Mutating an antibody Fv against a MazEF toxin

The target is the mRNA-degrading endonuclease toxin of an Actinomycetes MazEF toxin-antitoxin module: MSLRRGEVWTLHGYPLPVVVVSGGMYNDQPQPHSVLAMPVLTAESLEAWTVPLADGQYAVVDRIRPYPKEDFRQRQRQIDARALAEVDTLLFKILATN

The starting binder, numbered sequentially along each chain, is: VH: EVQLQQSGPVLVKPGASVKISCKASGYTFTDYLMHWVRQSNGKSLEWIGRILPGSGRASYKHNFKDKASLTVDKSSSTAYMELHSLTSEDSAVYYCAREDLEYWGQGTTLTVSS VL: QAVVTQESALTTSPGETVTLTCRSSTGAIDEDIYANWVQEKPDHLFTGLIAGTRKRFPGVPARFSGSLIGDKAALTITGAQTEDEAIYFCALNEGRTTVFGGGTKLTVL

Backbone model:
């Protein structure tokens, strides 16, 4: 099963869907057995480090973490290039701005 | 409508093994993991473990690692729990429950008696 | 291994608001450790109420809500009804393990 950057998935045993943000080079390695992803919240749960997605959802960028590939359940959709670019920009602000 | 139908009550002697079934219907079996839980003497619930039907991979509570073995048959949409080396302390009602604990089987009464 | 603690019993009256709590021995409940709430009625009738700490299942009455209060998960029944008399279990989930609390017997008089 191939997990692609920008895909929103539900997970087994987790309350929130996630958006995959690691690229294919990382995702397709035999190890680690995980991908990097961010939780997706509804508009009513907005936090300061978020990027709006379609349909009132928001990626929580500062909660990026590894998720085991075997826990991915159902692909919901692909977010668009604008949203991905905003995620990258905010992640770089979080990581690299003093 | 989601249904989880468990196998019937079982009476066995100490030292035996038993296999309890949980047949799922009304949803895509491989889309949801399955929990196994027991309730002794109508008291608290004990989580035994869970299984991902797609991969067949199971995770167990530490004290059940050597007691329980979880498997699935994807072609029949059926989850199984085998219990080993039974003692009277294993007498309980055993349940399967879907991933979010939203739907439960009717329970399987296991009685271990000498 | 975490121990999950719930009130052993609570009593309320029809129309009152009651809150049941669920605490982990190992730390605060947050977005990495989440709670499911399950109702047991007589004859071993188990019904899921809440998953993911806050999400009510379809068909569950709106008077049931899930939340975090401090470091605990909470199930609130706003305007309790006599049919809400039951045992309520909290299940805390972390990674691939689940731990049930001892259950709260709710009496509605």
């Amino acid at each position: 099963m191939s997990l692609r950057r920008g895909e929103v998935w539900t997970l087994h045993g987790y309350p929130l869907p996630v958006v995959v943000v690691s690229g294919g080079m990382y995702n397709d390695q035999p190890q680690p057995h995980s991908v990097l992803a961010m939780p997706v919240l509804t508009a009513e749960s907005l936090e300061a480090w978020t990027v709006p997605l379609a349909d009132g959802q928001y990626a929580v960028v500062d909660r990026i973490r590894p998720y085991p590939k075997e826990d991915f359940r159902q692909r919901q959709r692909q977010i668009d290039a604008r949203a991905l670019a905003e995620v990258d920009t905010l992640l770089f602000k979080i990581l690299a701005t003093n | 409508e989601v249904q989880l139908q468990q196998s019937g009550p079982v009476l066995v002697k100490p030292g035996a093994s038993v296999k309890i079934s949980c047949k799922a219907s009304g949803y895509t079996f491989t889309d949801y993991l399955m929990h196994w839980v027991r309730q002794s003497n109508g008291k608290s619930l004990e989580w035994i473990g869970r299984i991902l039907p797609g991969s067949g991979r199971a995770s167990y509570k530490h004290n059940f690692k050597d007691k329980a073995s979880l498997t699935v048959d994807k072609s029949s949409s059926t989850a199984y729990m085998e219990l080993h080396s039974l003692t009277s302390e294993d007498s309980a009602v055993y349940y399967c429950a879907r991933e979010d604990l939203e739907y439960w089987g009717q329970g399987t009464t296991l009685t271990v008696s000498s | 291994q975490a121990v999950v603690t719930q009130e052993s019993a609570l009593t309320t009256s029809p129309g009152e608001t009651v809150t049941l709590t669920c605490r982990s021995s190992t730390g605060a409940i947050d977005e990495d450790i989440y709670a499911n709430w399950v109702q047991e009625k007589p004859d071993h009738l188990f019904t899921g109420l809440i998953a993911g700490t806050r999400k009510r299942f379809p068909g569950v009455p709106a008077r049931f809500s899930g939340s975090l209060i401090g470091d605990k998960a909470a199930l609130t029944i706003t305007g309790a009804q006599t049919e809400d008399e039951a045992i309520y279990f909290c299940a805390l989930n972390e990674g691939r393990t689940t731990v049930f609390g001892g259950g709260t017997k709710l009496t509605v008089l």

Every structure and outcome here is a model's prediction, not an experimental result.

1. Q: In the model, does heavy D31N+E99N with light D32Y+R96S tighten or loosen the complex? A: It loosens it greatly, leaving no reliable pose. In the baseline, heavy Glu99 hydrogen-bonds to target His12 and the Gly13 backbone and pairs with Arg73, while light Arg96 pairs with target Glu70 and Asp71. Removing these charges may be costly, though no mutation is isolated.

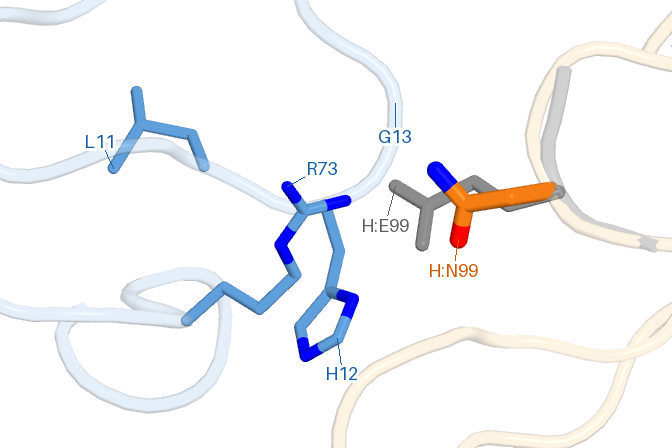
Heavy E99N, overlaid on the earlier pose, by target His12, Gly13 and Arg73, with old side chain gray, new orange and target blue. Each close-up shows one of several predicted models, with close polar atoms joined by dashes; the discussion ignores those that don't recur across predictions.

2. Q: What does heavy S55T with light E31D+D32E+Y34M do to the predicted interaction? A: It tightens it, giving a new baseline. The shorter light Asp31 keeps the salt bridge to target Arg63 without crowding the like-charged Glu47, and light Glu32 reaches target Arg63 and Arg65. Light Met34 gives up tyrosine's hydrogen bond to the target Gly13 backbone, which light Asn93 now supplies. Heavy Thr55 makes no lasting contact. Better charge matching plausibly helps.

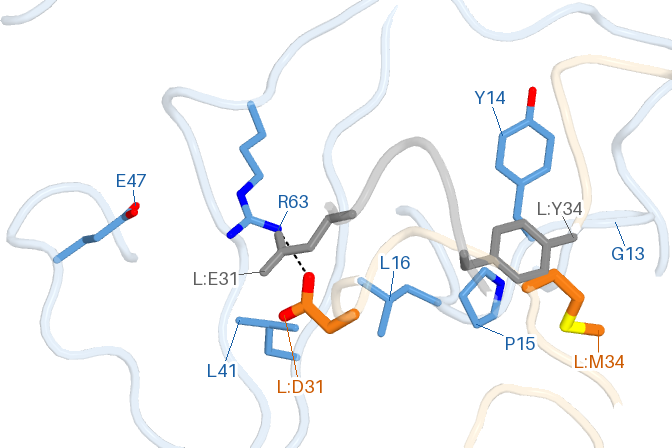
Light Y34M+E31D by target Gly13, Tyr14, Pro15, Glu47 and Arg63.

3. Q: Is predicted binding lower or higher after heavy R57S with light M34Q+F57L+R96K? A: Lower. Heavy Ser57 replaces a salt bridge to target Glu70 with a hydrogen bond, light Gln34 bonds to the target Gly13 backbone, and light Leu57 makes no steady contact. Light Lys96 keeps target Glu70 but loses Asp71, and light Asp31 and Asn93 lose their partners. The cause could lie in several places.

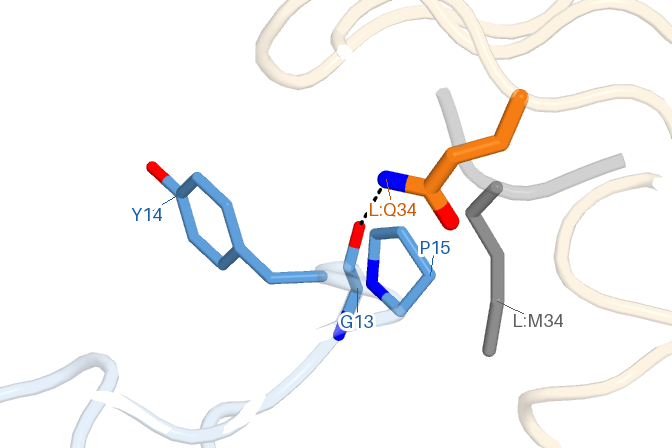
Light M34Q by target Gly13, Tyr14 and Pro15.

4. Q: Predict the effect of heavy Y32P with light D31E+I33F+N93K on complex formation. A: It is predicted to be strongly disfavoured, with no dependable pose. Proline removes the heavy Tyr32 ring that rested against and hydrogen-bonded to target Arg73. Light Phe33 and Lys93 add bulk near target Pro15 and Gly13, which may not fit. Light Glu31, present at the start, is a less likely culprit.

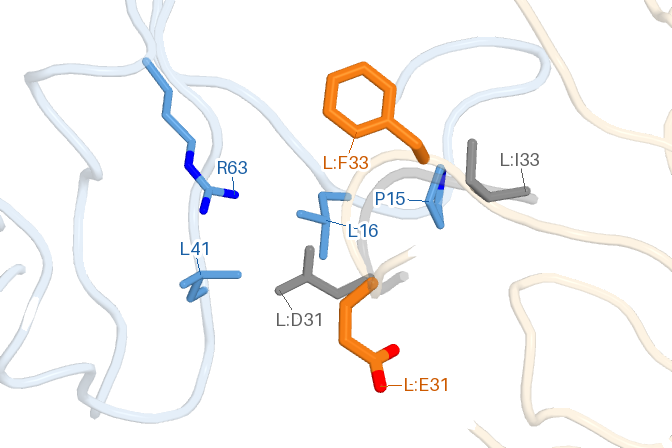
Light D31E+I33F by target Pro15, Leu16, Leu41 and Arg63.

5. Q: Does heavy L33Q weaken or strengthen the modelled association? A: It does neither. Leucine lies against target His12, whereas glutamine only grazes His12 and Gly13, so close hydrophobic contact here seems dispensable. The baseline keeps leucine.

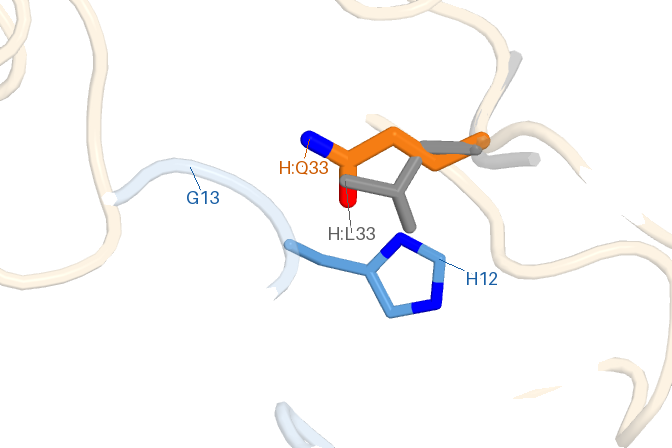
Heavy L33Q by target His12 and Gly13.

6. Q: After heavy L33G with light I33D, how well is the binder expected to bind? A: Probably far less well, and the model cannot place it with confidence. Glycine removes the side chain beside target His12 altogether. Light Ile33 only brushes target Pro15, so a charge there might instead upset the binder's own loop. Either could be responsible.

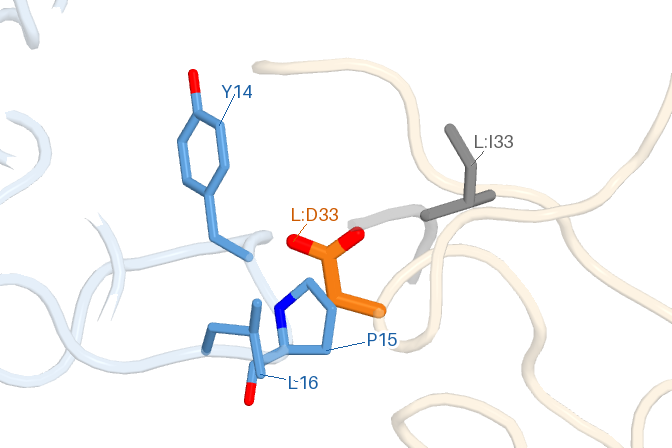
Light I33D, overlaid on the earlier pose, by target Tyr14, Pro15 and Leu16.

7. Q: In the model, does light R96Y tighten or loosen the complex? A: It loosens it. Tyrosine touches and hydrogen-bonds to target Tyr14 and Asp71 but forfeits arginine's salt bridges to Glu70 and Asp71. Heavy Arg50 also loses target Asp71, and light Asp31 loses target Arg63. This acidic patch appears to prefer arginine's charge to a neutral ring.

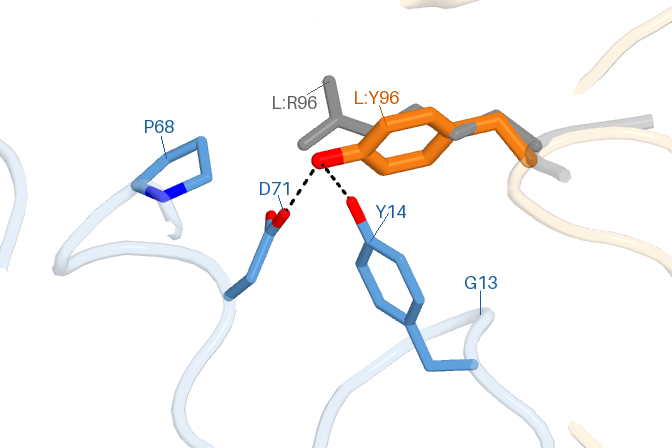
Light R96Y, with the old binder overlaid on the new pose, by target Tyr14, Pro68 and Asp71.

8. Q: Say what light D31Y+G52K does to the predicted interaction. A: Nothing notable, so the baseline stands. Light Tyr31 lies against target Leu16, Leu41 and Glu47 and hydrogen-bonds to Arg63, while light Lys52 meets target Pro15. Light Asp30 takes over the salt bridge to target Arg63, perhaps cushioning the lost charge.

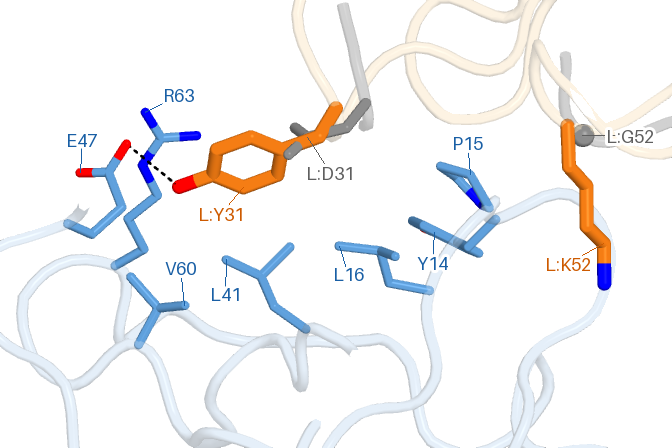
Light D31Y+G52K by target Pro15, Leu16, Leu41, Glu47 and Arg63.

9. Q: Is predicted binding lower or higher after light D31F? A: Essentially the same, and aspartate stays. The ring settles against target Leu16, Pro39, Leu41 and Val60, and light Asp30 again pairs with target Arg63. This hydrophobic patch evidently accepts an aromatic without rewarding it.

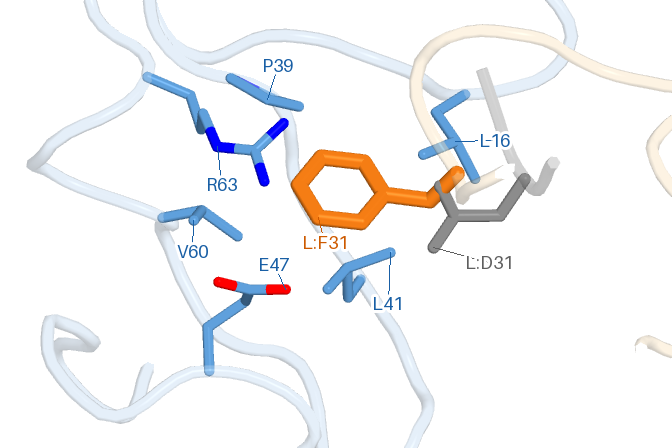
Light D31F by target Leu16, Pro39, Leu41, Val60 and Arg63.

10. Q: What is the predicted outcome of heavy Y32F+R50K for complex formation? A: It is disfavoured. Heavy Phe32 still rests on target Arg73 but lacks the hydroxyl that bonded to it. Heavy Lys50, shorter than arginine, loses the salt bridge to target Asp71. Either polar loss could explain the decline.

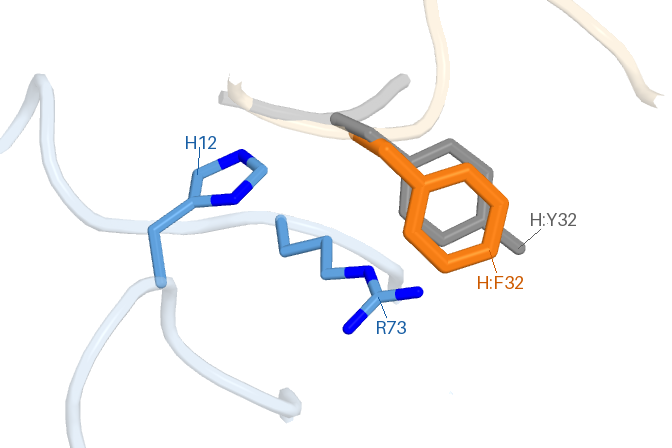
Heavy Y32F by target His12 and Arg73.

11. Q: Does heavy R57S alone weaken or strengthen the modelled association? A: It strengthens it and joins the baseline. A hydrogen bond replaces the salt bridge to target Glu70, which may suit a small partner better here than a long, flexible one. The setback in trial 3 therefore probably involved the light-chain mutations.

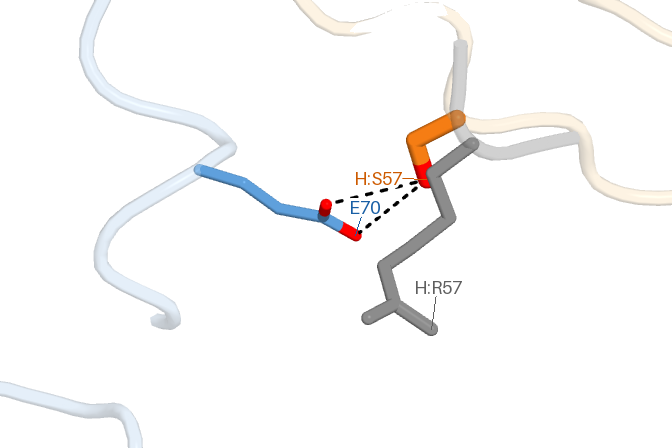
Heavy R57S by target Glu70.

12. Q: After light N93G, how well is the binder expected to bind? A: Probably better than before, and glycine is kept. The hydrogen bond to the target Gly13 backbone disappears, so the contacts do not explain the gain. Glycine might give the loop useful room or flexibility.

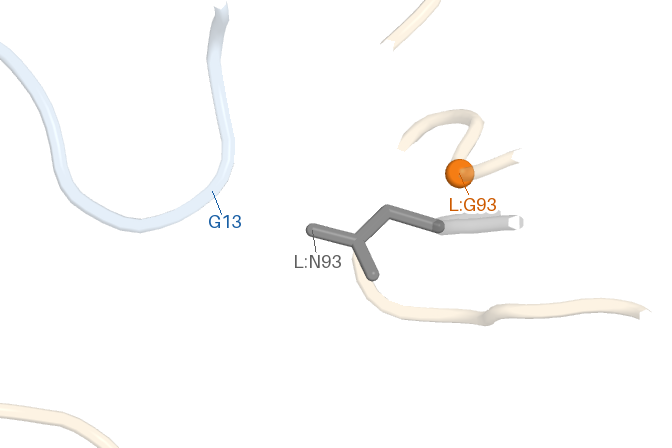
Light N93G by target Gly13.

13. Q: In the model, does heavy G54K+E102D tighten or loosen the complex? A: It tightens it, and both enter the baseline. Neither position holds a lasting target contact before or after, but heavy Asp100 gains a salt bridge to target Arg73. The benefit may be indirect and cannot be assigned to either mutation.

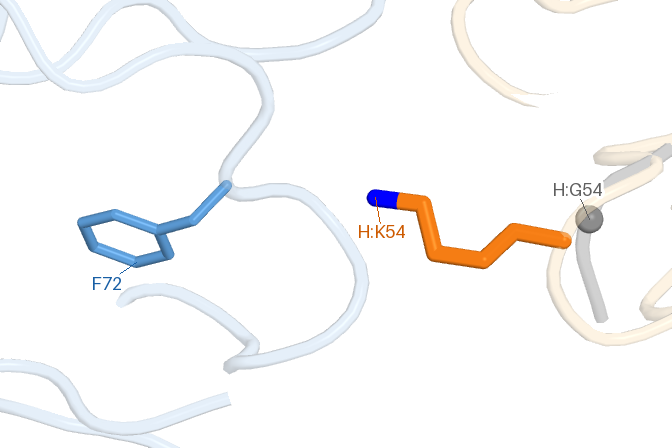
Heavy G54K by target Phe72.

14. Q: What does heavy D31L+E99Q with light E32W+G95V do to the predicted interaction? A: It loosens it severely, and no credible pose emerges. Heavy Gln99 cannot form glutamate's salt bridge to target Arg73. Light Trp32 displaces a glutamate that bonded to target Tyr14 and paired with Arg63. The other replaced residues only skimmed the target. As in trial 1, lost charges are plausible but unproven causes.

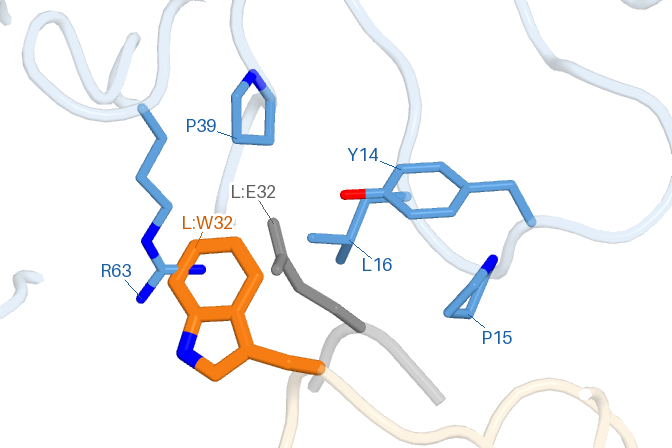
Light E32W, overlaid on the earlier pose, by target Tyr14, Pro15 and Arg63.

15. Q: Is predicted binding lower or higher after heavy T55S? A: Neither, so threonine stays. In this baseline heavy Thr55 leans on and hydrogen-bonds to target Glu70. Serine keeps the hydrogen bond, suggesting the methyl group adds little.

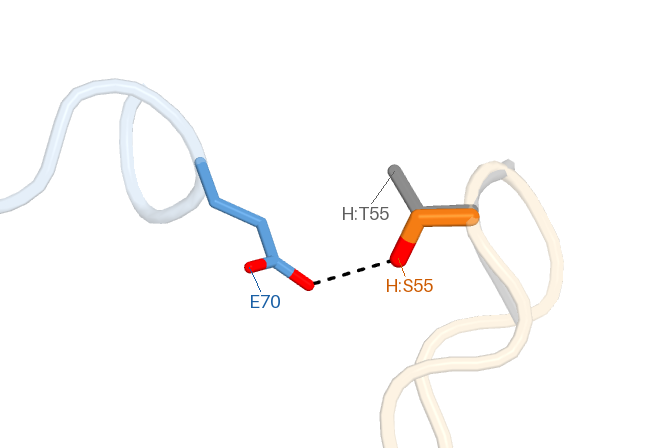
Heavy T55S by target Glu70.

The best design comes from trial 13 and carries heavy G54K+S55T+R57S+E102D with light E31D+D32E+Y34M+N93G. It has a confidently modelled interface and is predicted to bind far better than the start.

Its sequence is: VH: EVQLQQSGPVLVKPGASVKISCKASGYTFTDYLMHWVRQSNGKSLEWIGRILPKTGSASYKHNFKDKASLTVDKSSSTAYMELHSLTSEDSAVYYCAREDLDYWGQGTTLTVSS VL: QAVVTQESALTTSPGETVTLTCRSSTGAIDDEIMANWVQEKPDHLFTGLIAGTRKRFPGVPARFSGSLIGDKAALTITGAQTEDEAIYFCALGEGRTTVFGGGTKLTVL

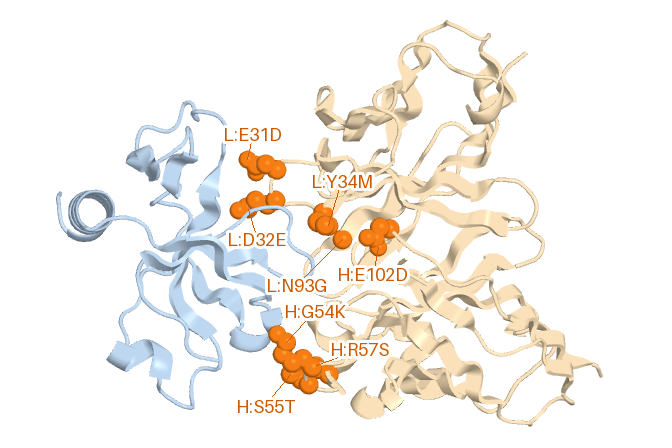
The final complex, target pale blue and binder pale orange, with side chains that differ from the start as orange spheres.

The predictions favour matching this target's charged patches. Target Arg73 takes heavy Glu99 and Asp100, with the heavy Tyr32 ring alongside, and Glu99 also hydrogen-bonds to target His12 and Gly13. Target Arg63 takes light Glu32 and Asp31, although an aromatic at light 31 does about as well. Target Glu70 and Asp71 suit light Arg96, with small hydroxyl side chains at heavy 55 and 57 also bonding to Glu70. Light Met34 covers target Gly13 to Pro15, heavy Leu33 and Leu52 meet target His12, and glycine is preferred at light 93.

The predictions argue against tyrosine at light 96. More tentatively, since these were tested only in combination, they discourage neutralising heavy Glu99, replacing heavy Tyr32 or Arg50, reducing heavy Leu33 to glycine, placing bulky rings at light 32 and altering light Ile33.